Minibinder mutations against a bacterial DUF4286 family protein

The binder covers a surface of this bacterial DUF4286 family protein where strands, helices and loops meet, bringing together nonpolar side chains, arginines and exposed backbone groups. Nothing here has been tested at the bench: the structures and all effects on binding are a model's predictions.

Target sequence: MAQKGRGIFMVYVDIDAQHVQEFNEWYNKEHLPELLSVPGILSAARYEAVKGGPKYLACYELESVAVMQTPAFTSRPRTPWGQKVSPSVIGKNLTRIVGEQIYPDGVEMPDRGMAPVLQIGRMSVPAEVDAEWNAWYSGEYVPGYRKVPGVIYARRYRVLEGTSGYSTVYEFASTAVPESPEWKEQQEHSSPNSPRMRQAMTHAPGSAGVYVRVNS

Starting binder, 72 residues: SEIEEYKEAGKIIKHALDNYEDDSDEFKEMKKVLKKMRKLLKKPKITEDDLEEIKEHKDVTEDYIDRVIDNV

This is the structural model for those sequences.
């Protein structure tokens, strides 16, 4: 049912207030069920930003990134309703990200759906420090944050389609987690290398965002 | 009229491209193709050759939107 996969597909968009109600109805009633019928799209969840942006996020767990190249995905016809209210028609700041999991590098795929709250970083790093930065991020930075009370899970992705090089997805029990002393303490104490490594990376506009699930 | 239909299509295509965030070479090329289409549509006299070029530009950009931007 709800599952995690080795790929992730994230669609970010801003929607003007006049369109929000019909956009959400279309997405929930027609679009998500349609995408969930695609073999290899394992689960989906919709979110609204409480920090950062773009405002709306649809997040899909993919068995693997290969799903994005299948005819079932690539050849989906548009519906009359979608032609009226899809992100390309009424959206602003539309961004799509396809990522392949690089952390954790084991085969553990928790049999649970997406959390009620996400914090998502989308970042790039210069090529000359790429290897060191990734080793720090996976080996020192994320493991520290995974221990913070209220952190359910954390994954890192290499971006294969989209504007950033990498994305980190933290799953939280609540919006209180990123505001907690324990979370903030990890920034200061995660590693002697963290200040330098953090300065090496550049966040995409609206990153890091904090997102609360809206389709339940 | 046919010209007014192409002008409306150009507005729709422009919205999609202006509001999509990407830096790929294909995306940049699509913005150039749209610019050519809209420039032709502003000519005081639009020839039959112009209409063929406009349609080609429309088809190329709409295919990209359907394949990439709308496939979300």
């Amino acid at each position: 049912m709800a599952q995690k996969g080795r790929g992730i597909f994230m669609v970010y968009v801003d929607i003007d207030a006049q369109h929000v109600q019909e956009f959400n109805e279309w997405y929930n009633k027609e679009h998500l069920p349609e995408l969930l019928s695609v073999p290899g799209i394992l689960s989906a969840a919709r979110y609204e930003a409480v920090k950062g942006g773009p405002k709306y996020l649809a997040c899909y767990e993919l068995e693997s990134v290969a799903v994005m190249q299948t005819p079932a995905f690539t050849s989906r016809p548009r519906t009359p309703w979608g032609q009226k209210v899809s992100p390309s028609v009424i959206g602003k700041n539309l961004t799509r990200i396809v990522g392949e999991q690089i952390y954790p590098d084991g085969v553990e795929m928790p049999d649970r759906g997406m959390a009620p709250v996400l914090q998502i970083g989308r970042m790039s790093v210069p090529a000359e420090v790429d290897a060191e930065w990734n080793a720090w991020y996976s080996g020192e930075y994320v493991p520290g944050y995974r221990k913070v009370p209220g952190v359910i899970y954390a994954r890192r992705y290499r971006v294969l389609e989209g504007t950033s090089g990498y994305s980190t997805v933290y799953e939280f029990a609540s919006t209180a987690v990123p505001e907690s002393p324990e979370w903030k303490e990890q920034q200061e104490h995660s590693s002697p290398n963290s200040p330098r490594m953090r300065q090496a990376m550049t966040h995409a506009p609206g990153s890091a965002g904090v997102y609360v699930r809206v389709n339940s | 009229s046919e010209i007014e239909e192409y002008k409306e299509a150009g507005k729709i295509i422009k919205h999609a491209l202006d509001n999509y965030e990407d830096d790929s070479d294909e995306f940049k090329e699509m913005k150039k193709v749209l610019k050519k289409m809209r420039k032709l549509l502003k000519k005081p006299k639009i020839t039959e050759d112009d209409l063929e070029e406009i349609k080609e530009h429309k088809d190329v950009t709409e295919d990209y939107i359907d394949r990439v931007i709308d496939n979300v």

In the starting design, binder H15 on helix 1 hydrogen-bonds to the backbone of target V89 and G91, while binder N19 and E21 pair backbone to backbone with the target's N93–L94 stretch. In the binder's C-terminal tail, D70 forms a salt bridge with target R78, and V72 rests against target V11, P87 and R96. Each variant is made from, and compared with, the baseline, meaning the best design so far.

A16→I, V68→L and V72→R together lower predicted affinity. Binder A16 on helix 1 and V68 on helix 3 only graze target S88 and R96, respectively, and the variant cannot be placed reliably. Arginine may be repelled by target R96, though either of the other enlarged side chains could also interfere.

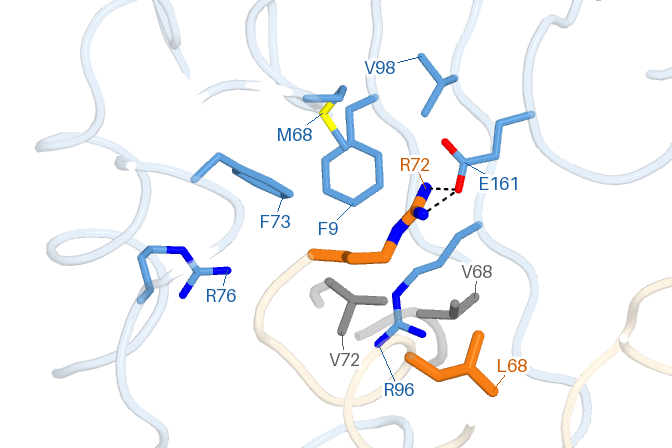
V72→R and V68→L near target F73, R76 and R96, with old side chains gray, new ones orange and target residues blue. Throughout, dashed lines are the polar contacts of just the one model drawn; the text counts only contacts that most of the models share.

The variant with N19→L and V72→F underperforms in silico and has no dependable bound structure. Besides pairing through its backbone, binder N19 on helix 1 lies against target G91 and K92. Leucine may suit that polar loop poorly, or phenylalanine may fit awkwardly at the tail; the two effects cannot be separated.

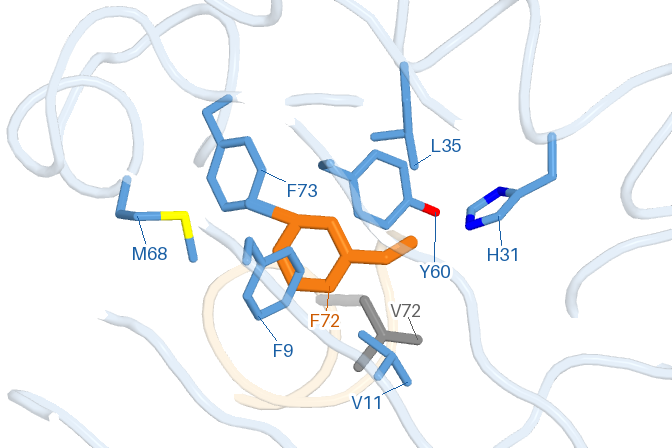
V72→F with target F9, V11, H31 and F73.

With D25→E, K36→E and K45→N, predicted affinity stays about level, and the mutations are not kept. These binder positions, in helix 2 and a loop, make no lasting contact with the target before or after. Binder E21 stops packing against target N93 and L94, at no evident net cost.

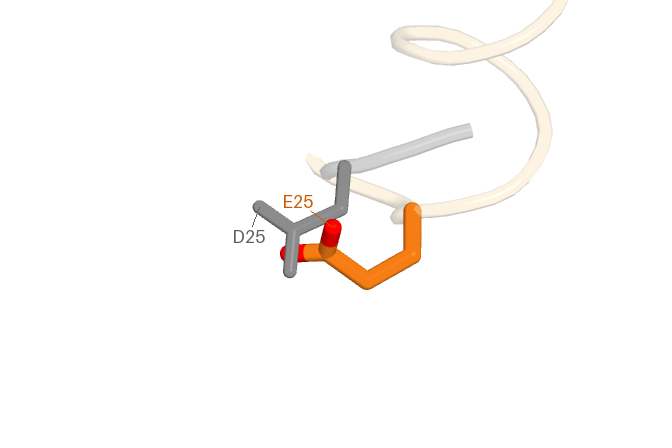
D25→E on the binder, with no target residue close enough to draw.

Combining E21→P, N71→H and V72→R makes predicted affinity fall, and the binder's placement becomes uncertain. Proline has no amide hydrogen and could disturb the backbone pairing of binder E21 with target L94. The tail also gives up N71, which touches target F73 and hydrogen-bonds to R76, along with its valine, so any of the three could be responsible.

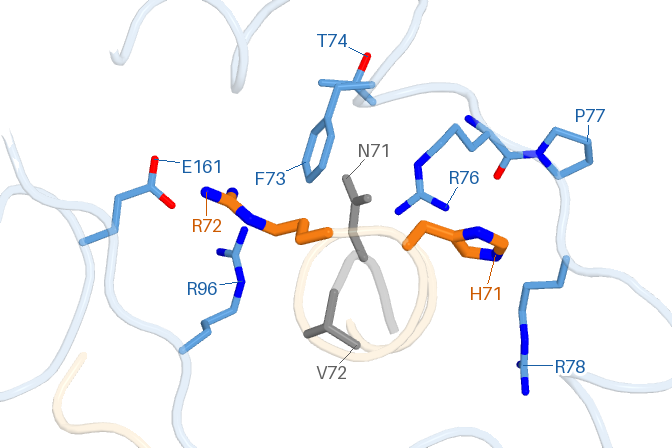
V72→R and N71→H, overlaid on the baseline pose, with target F73, R76 and R96.

D23→H with V68→N underperforms in silico. Binder D23, in the loop after helix 1, just brushes target T163, as binder V68 does target R96. Such light contacts do not explain the decline, and the variant offers no trustworthy structure to inspect.

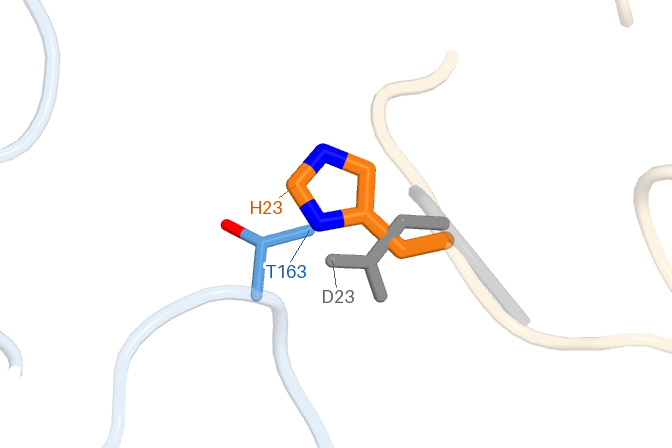
D23→H beside target T163.

N71→D alone reduces predicted affinity and leaves the complex poorly defined. Aspartate keeps the shape of asparagine but trades a hydrogen-bond donor for a negative charge. Although target R76 is positive, the spot beside target F73 appears to prefer the neutral amide, perhaps because binder D70 already makes the tail acidic.

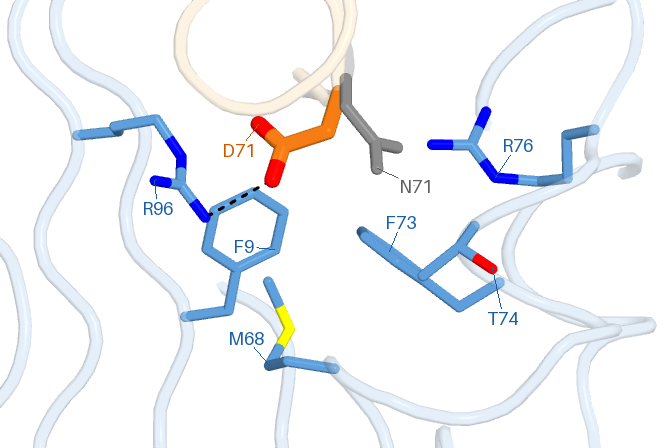
N71→D among target F73, T74, R76 and R96.

For E5→K, D25→E and V72→R, predicted affinity falls, with no clear binding mode. Binder E5 and D25 have no stable target contacts in the baseline, and D25→E was tolerated in an earlier combination. Suspicion therefore rests on putting a charge where the binder's valine meets target V11, P87 and R96.

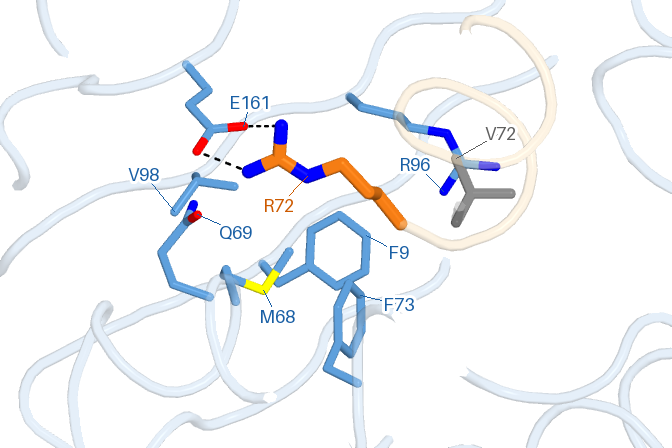
V72→R with target F9, F73, R96 and E161.

V72→Y by itself roughly matches the baseline in silico and is not carried forward. The tyrosine retains target V11 and P87, leaves R96, and reaches the rings of target F9, W26, Y27 and H31, while its backbone hydrogen-bonds to target H31 and R76. This pocket seems to accept an aromatic side chain, but the wider contact brings no predicted gain.

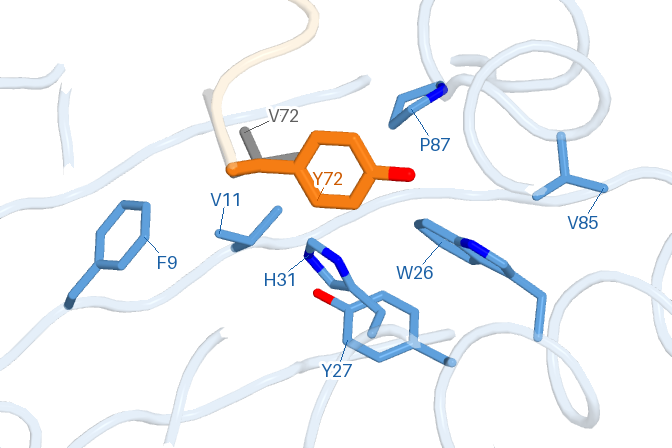
V72→Y among target F9, V11, W26, Y27, H31 and P87.

The single mutation V72→Q underperforms in silico, yielding no convincing complex. Glutamine is uncharged, so polarity may be enough to spoil this position: an amide is costly to strip of water where valine lay against target V11 and P87.

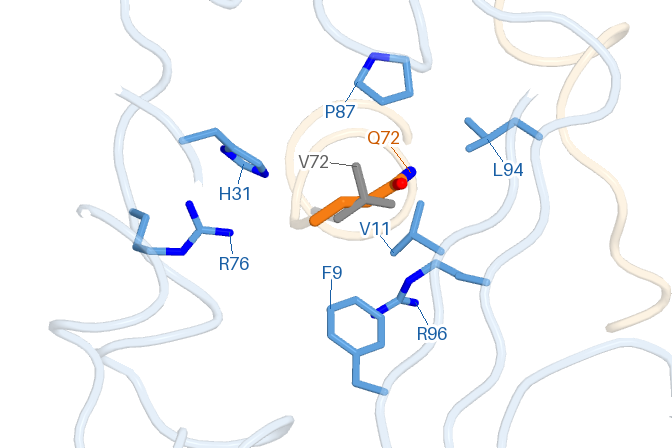
V72→Q with target V11, P87, L94 and R96.

Pairing I69→S with V72→E lowers predicted affinity, and the new contacts cannot be read with confidence. Serine removes most of the helix 3 side chain that leans on target S88, while glutamate brings a charge to the valine's largely nonpolar site. Both changes plausibly cost packing.

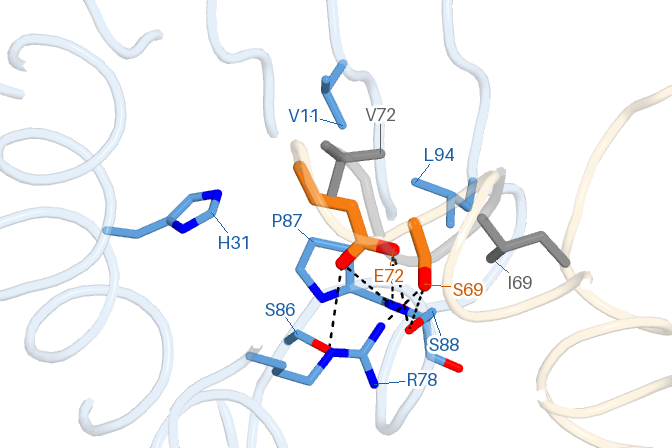
V72→E and I69→S near target V11, P87 and S88.

H15→Y outperforms the starting design in silico and becomes the baseline. Where histidine lay against target V89 alone, tyrosine spreads across target S88, V89 and I90, keeping the hydrogen bond to the backbone of G91 but not that to V89. Binder D70 also gains hydrogen bonds to target S86 and the S88 backbone. The larger ring probably covers this stretch better and may help seat the tail.

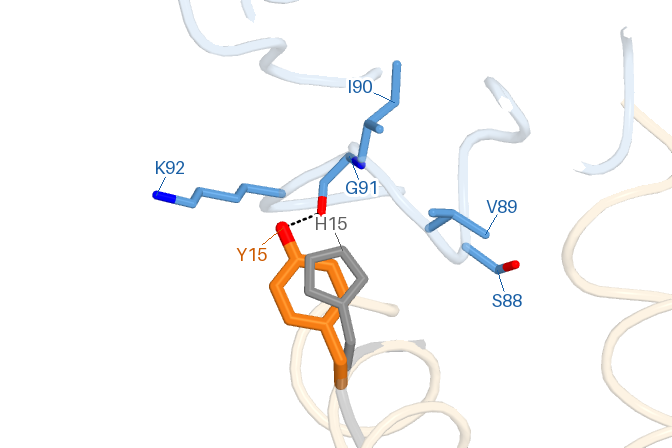
H15→Y alongside target S88 through K92.

With V33→E, predicted affinity rises, and the mutation is kept. Neither residue at this helix 2 position holds a contact with the target. Binder Y15 gains a hydrogen bond to the backbone of target I90, while the tail loses bonds to target S88, F73 and Y27, so the contacts give no clear reason for the improvement.

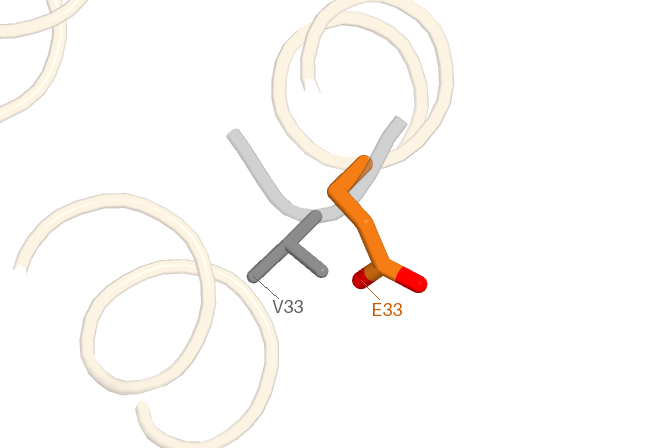
V33→E on the binder, with no target residue within drawing range.

D23→L sends predicted affinity sharply down, and no reliable pose emerges. The faint contact between binder D23 and target T163 does not account for so large a loss. Aspartate may help shape the binder loop, as it often does in turns, in a way leucine cannot.

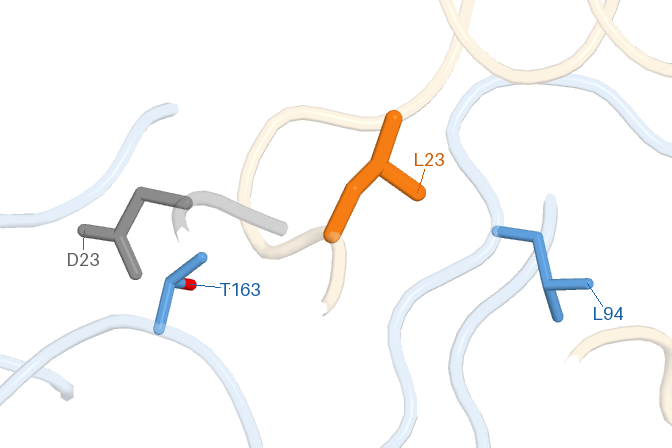
D23→L, overlaid on the baseline pose, with target L94 and T163.

Y20→F, E21→I and I65→M together outperform the baseline in silico, and all are carried forward. Binder F20 still lies on target L94 and R96, and binder I21 preserves both the packing against target N93 and L94 and the backbone pairing. Binder M65 on helix 3 has no steady partner, and D70 stops packing against target S88. A more hydrophobic cover for target L94 may help, but no single mutation can be credited.

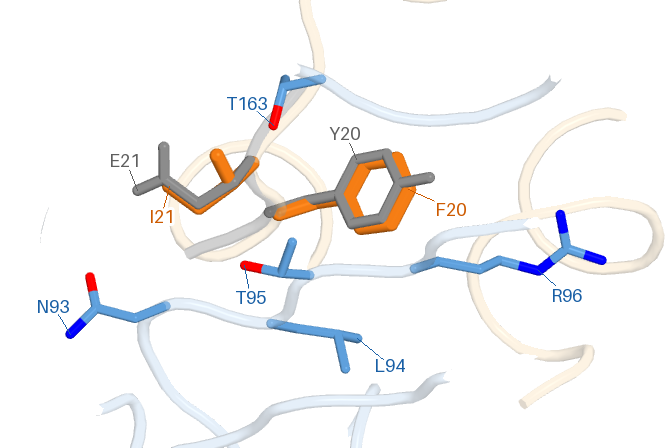
E21→I and Y20→F along target N93 through R96.

The variant carrying Y15→M, A16→H and D23→T underperforms by a wide margin in silico. Methionine only skims target V89, losing the tyrosine's packing and its hydrogen bonds to the backbone of target I90 and G91. Binder H16 gains packing and a hydrogen bond at target S88, but binder I69 loses its contact there, and T23 remains peripheral. Loss of the tyrosine is a likely contributor, though it is not isolated.

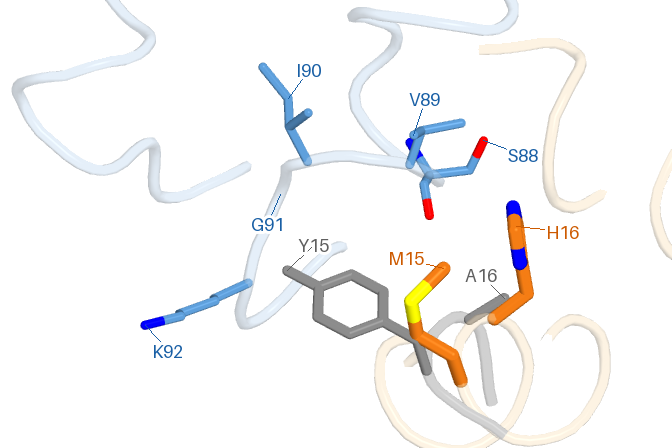
Y15→M and A16→H beside target S88 through K92.

Under Y15→A, I21→V and D23→S, predicted affinity falls steeply. Alanine makes no lasting target contact, binder V21 keeps its backbone bond to target L94 but no longer packs against it, and binder S23 merely brushes target G162 through S164. Binder N19 also loses its backbone bond to target N93, suggesting that removing the ring may loosen the neighboring segment.

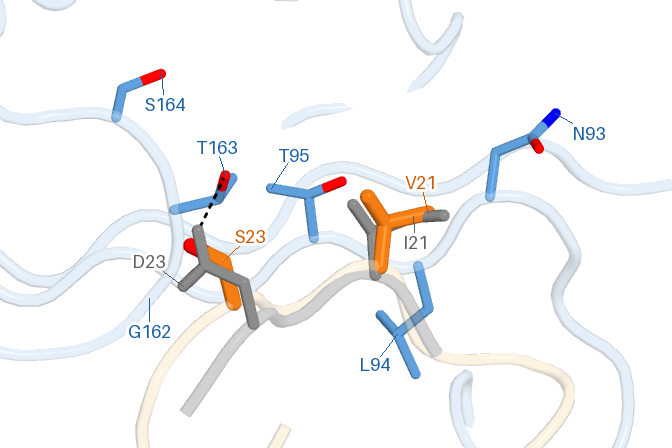
I21→V and D23→S with target N93, L94, T95 and T163.

Y15→D with V72→Y greatly underperforms in silico. Binder D15 loses hold of the target, while Y72 sits among target V11, W26, H31 and P87 and hydrogen-bonds to target S86 and S88. Since V72→Y was neutral in the starting design, the aspartate is the more probable cause.

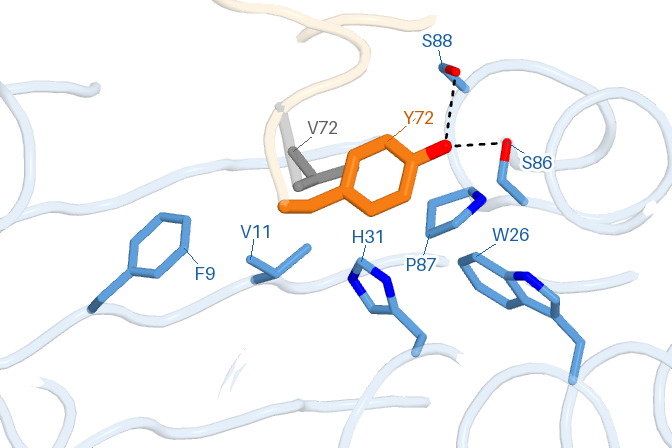
V72→Y with target V11, W26, H31, S86, P87 and S88.

I21→V and V72→I raise predicted affinity, and both join the baseline. Binder V21 keeps its contacts with target N93 and L94 and adds T95. Binder I72 trades target P87 for F9 and L94, retains V11 and R96, and hydrogen-bonds through its backbone to target Y27 as well as H31. The extra carbon may fill the pocket better, although the two mutations are not tested separately.

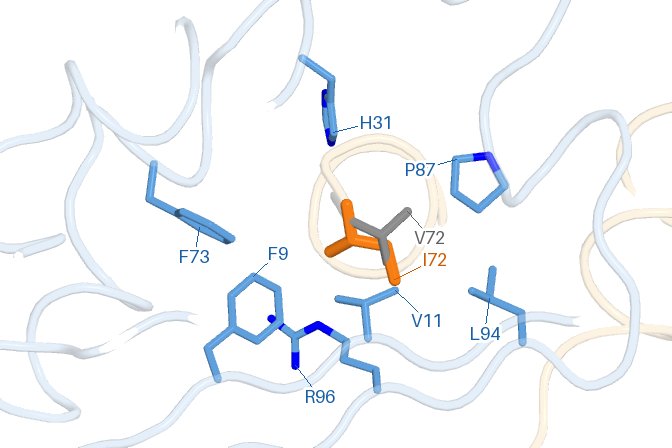
V72→I among target F9, V11, H31, L94 and R96.

That variant is the best overall and far outperforms the starting design in silico. Relative to the start it carries H15→Y, Y20→F, E21→V, V33→E, I65→M and V72→I.

Final binder: SEIEEYKEAGKIIKYALDNFVDDSDEFKEMKKELKKMRKLLKKPKITEDDLEEIKEHKDVTEDYMDRVIDNI

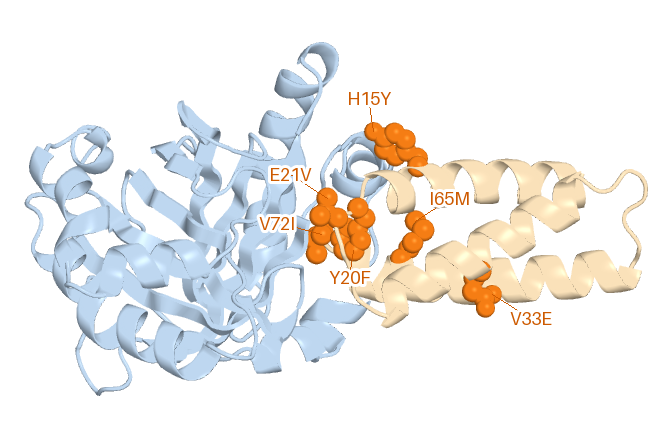
The whole final complex, with the target pale blue, the binder pale orange and side chains that differ from the start as orange spheres.

The predictions favor a binder anchored at positions 15 and 72. At 15 they favor tyrosine, which covers target V89 and I90 and hydrogen-bonds to the nearby backbone; every variant replacing it does far worse, though each carries other mutations. At 72 they favor a branched hydrophobic residue, valine or isoleucine, against target V11 and its neighbors. Tyrosine is tolerated there, whereas variants with glutamine, glutamate or arginine all lose predicted affinity.

Elsewhere, the modelled interface relies on binder positions 19 and 21 pairing with the backbone of target N93 and L94, with an aromatic residue at 20 and a branched nonpolar one at 21 in the best designs. These also keep binder I69 against target S88 and an acidic D70 facing target R78. The predictions argue against aspartate in place of binder N71 and against leucine in place of D23, however little that loop residue touches the target.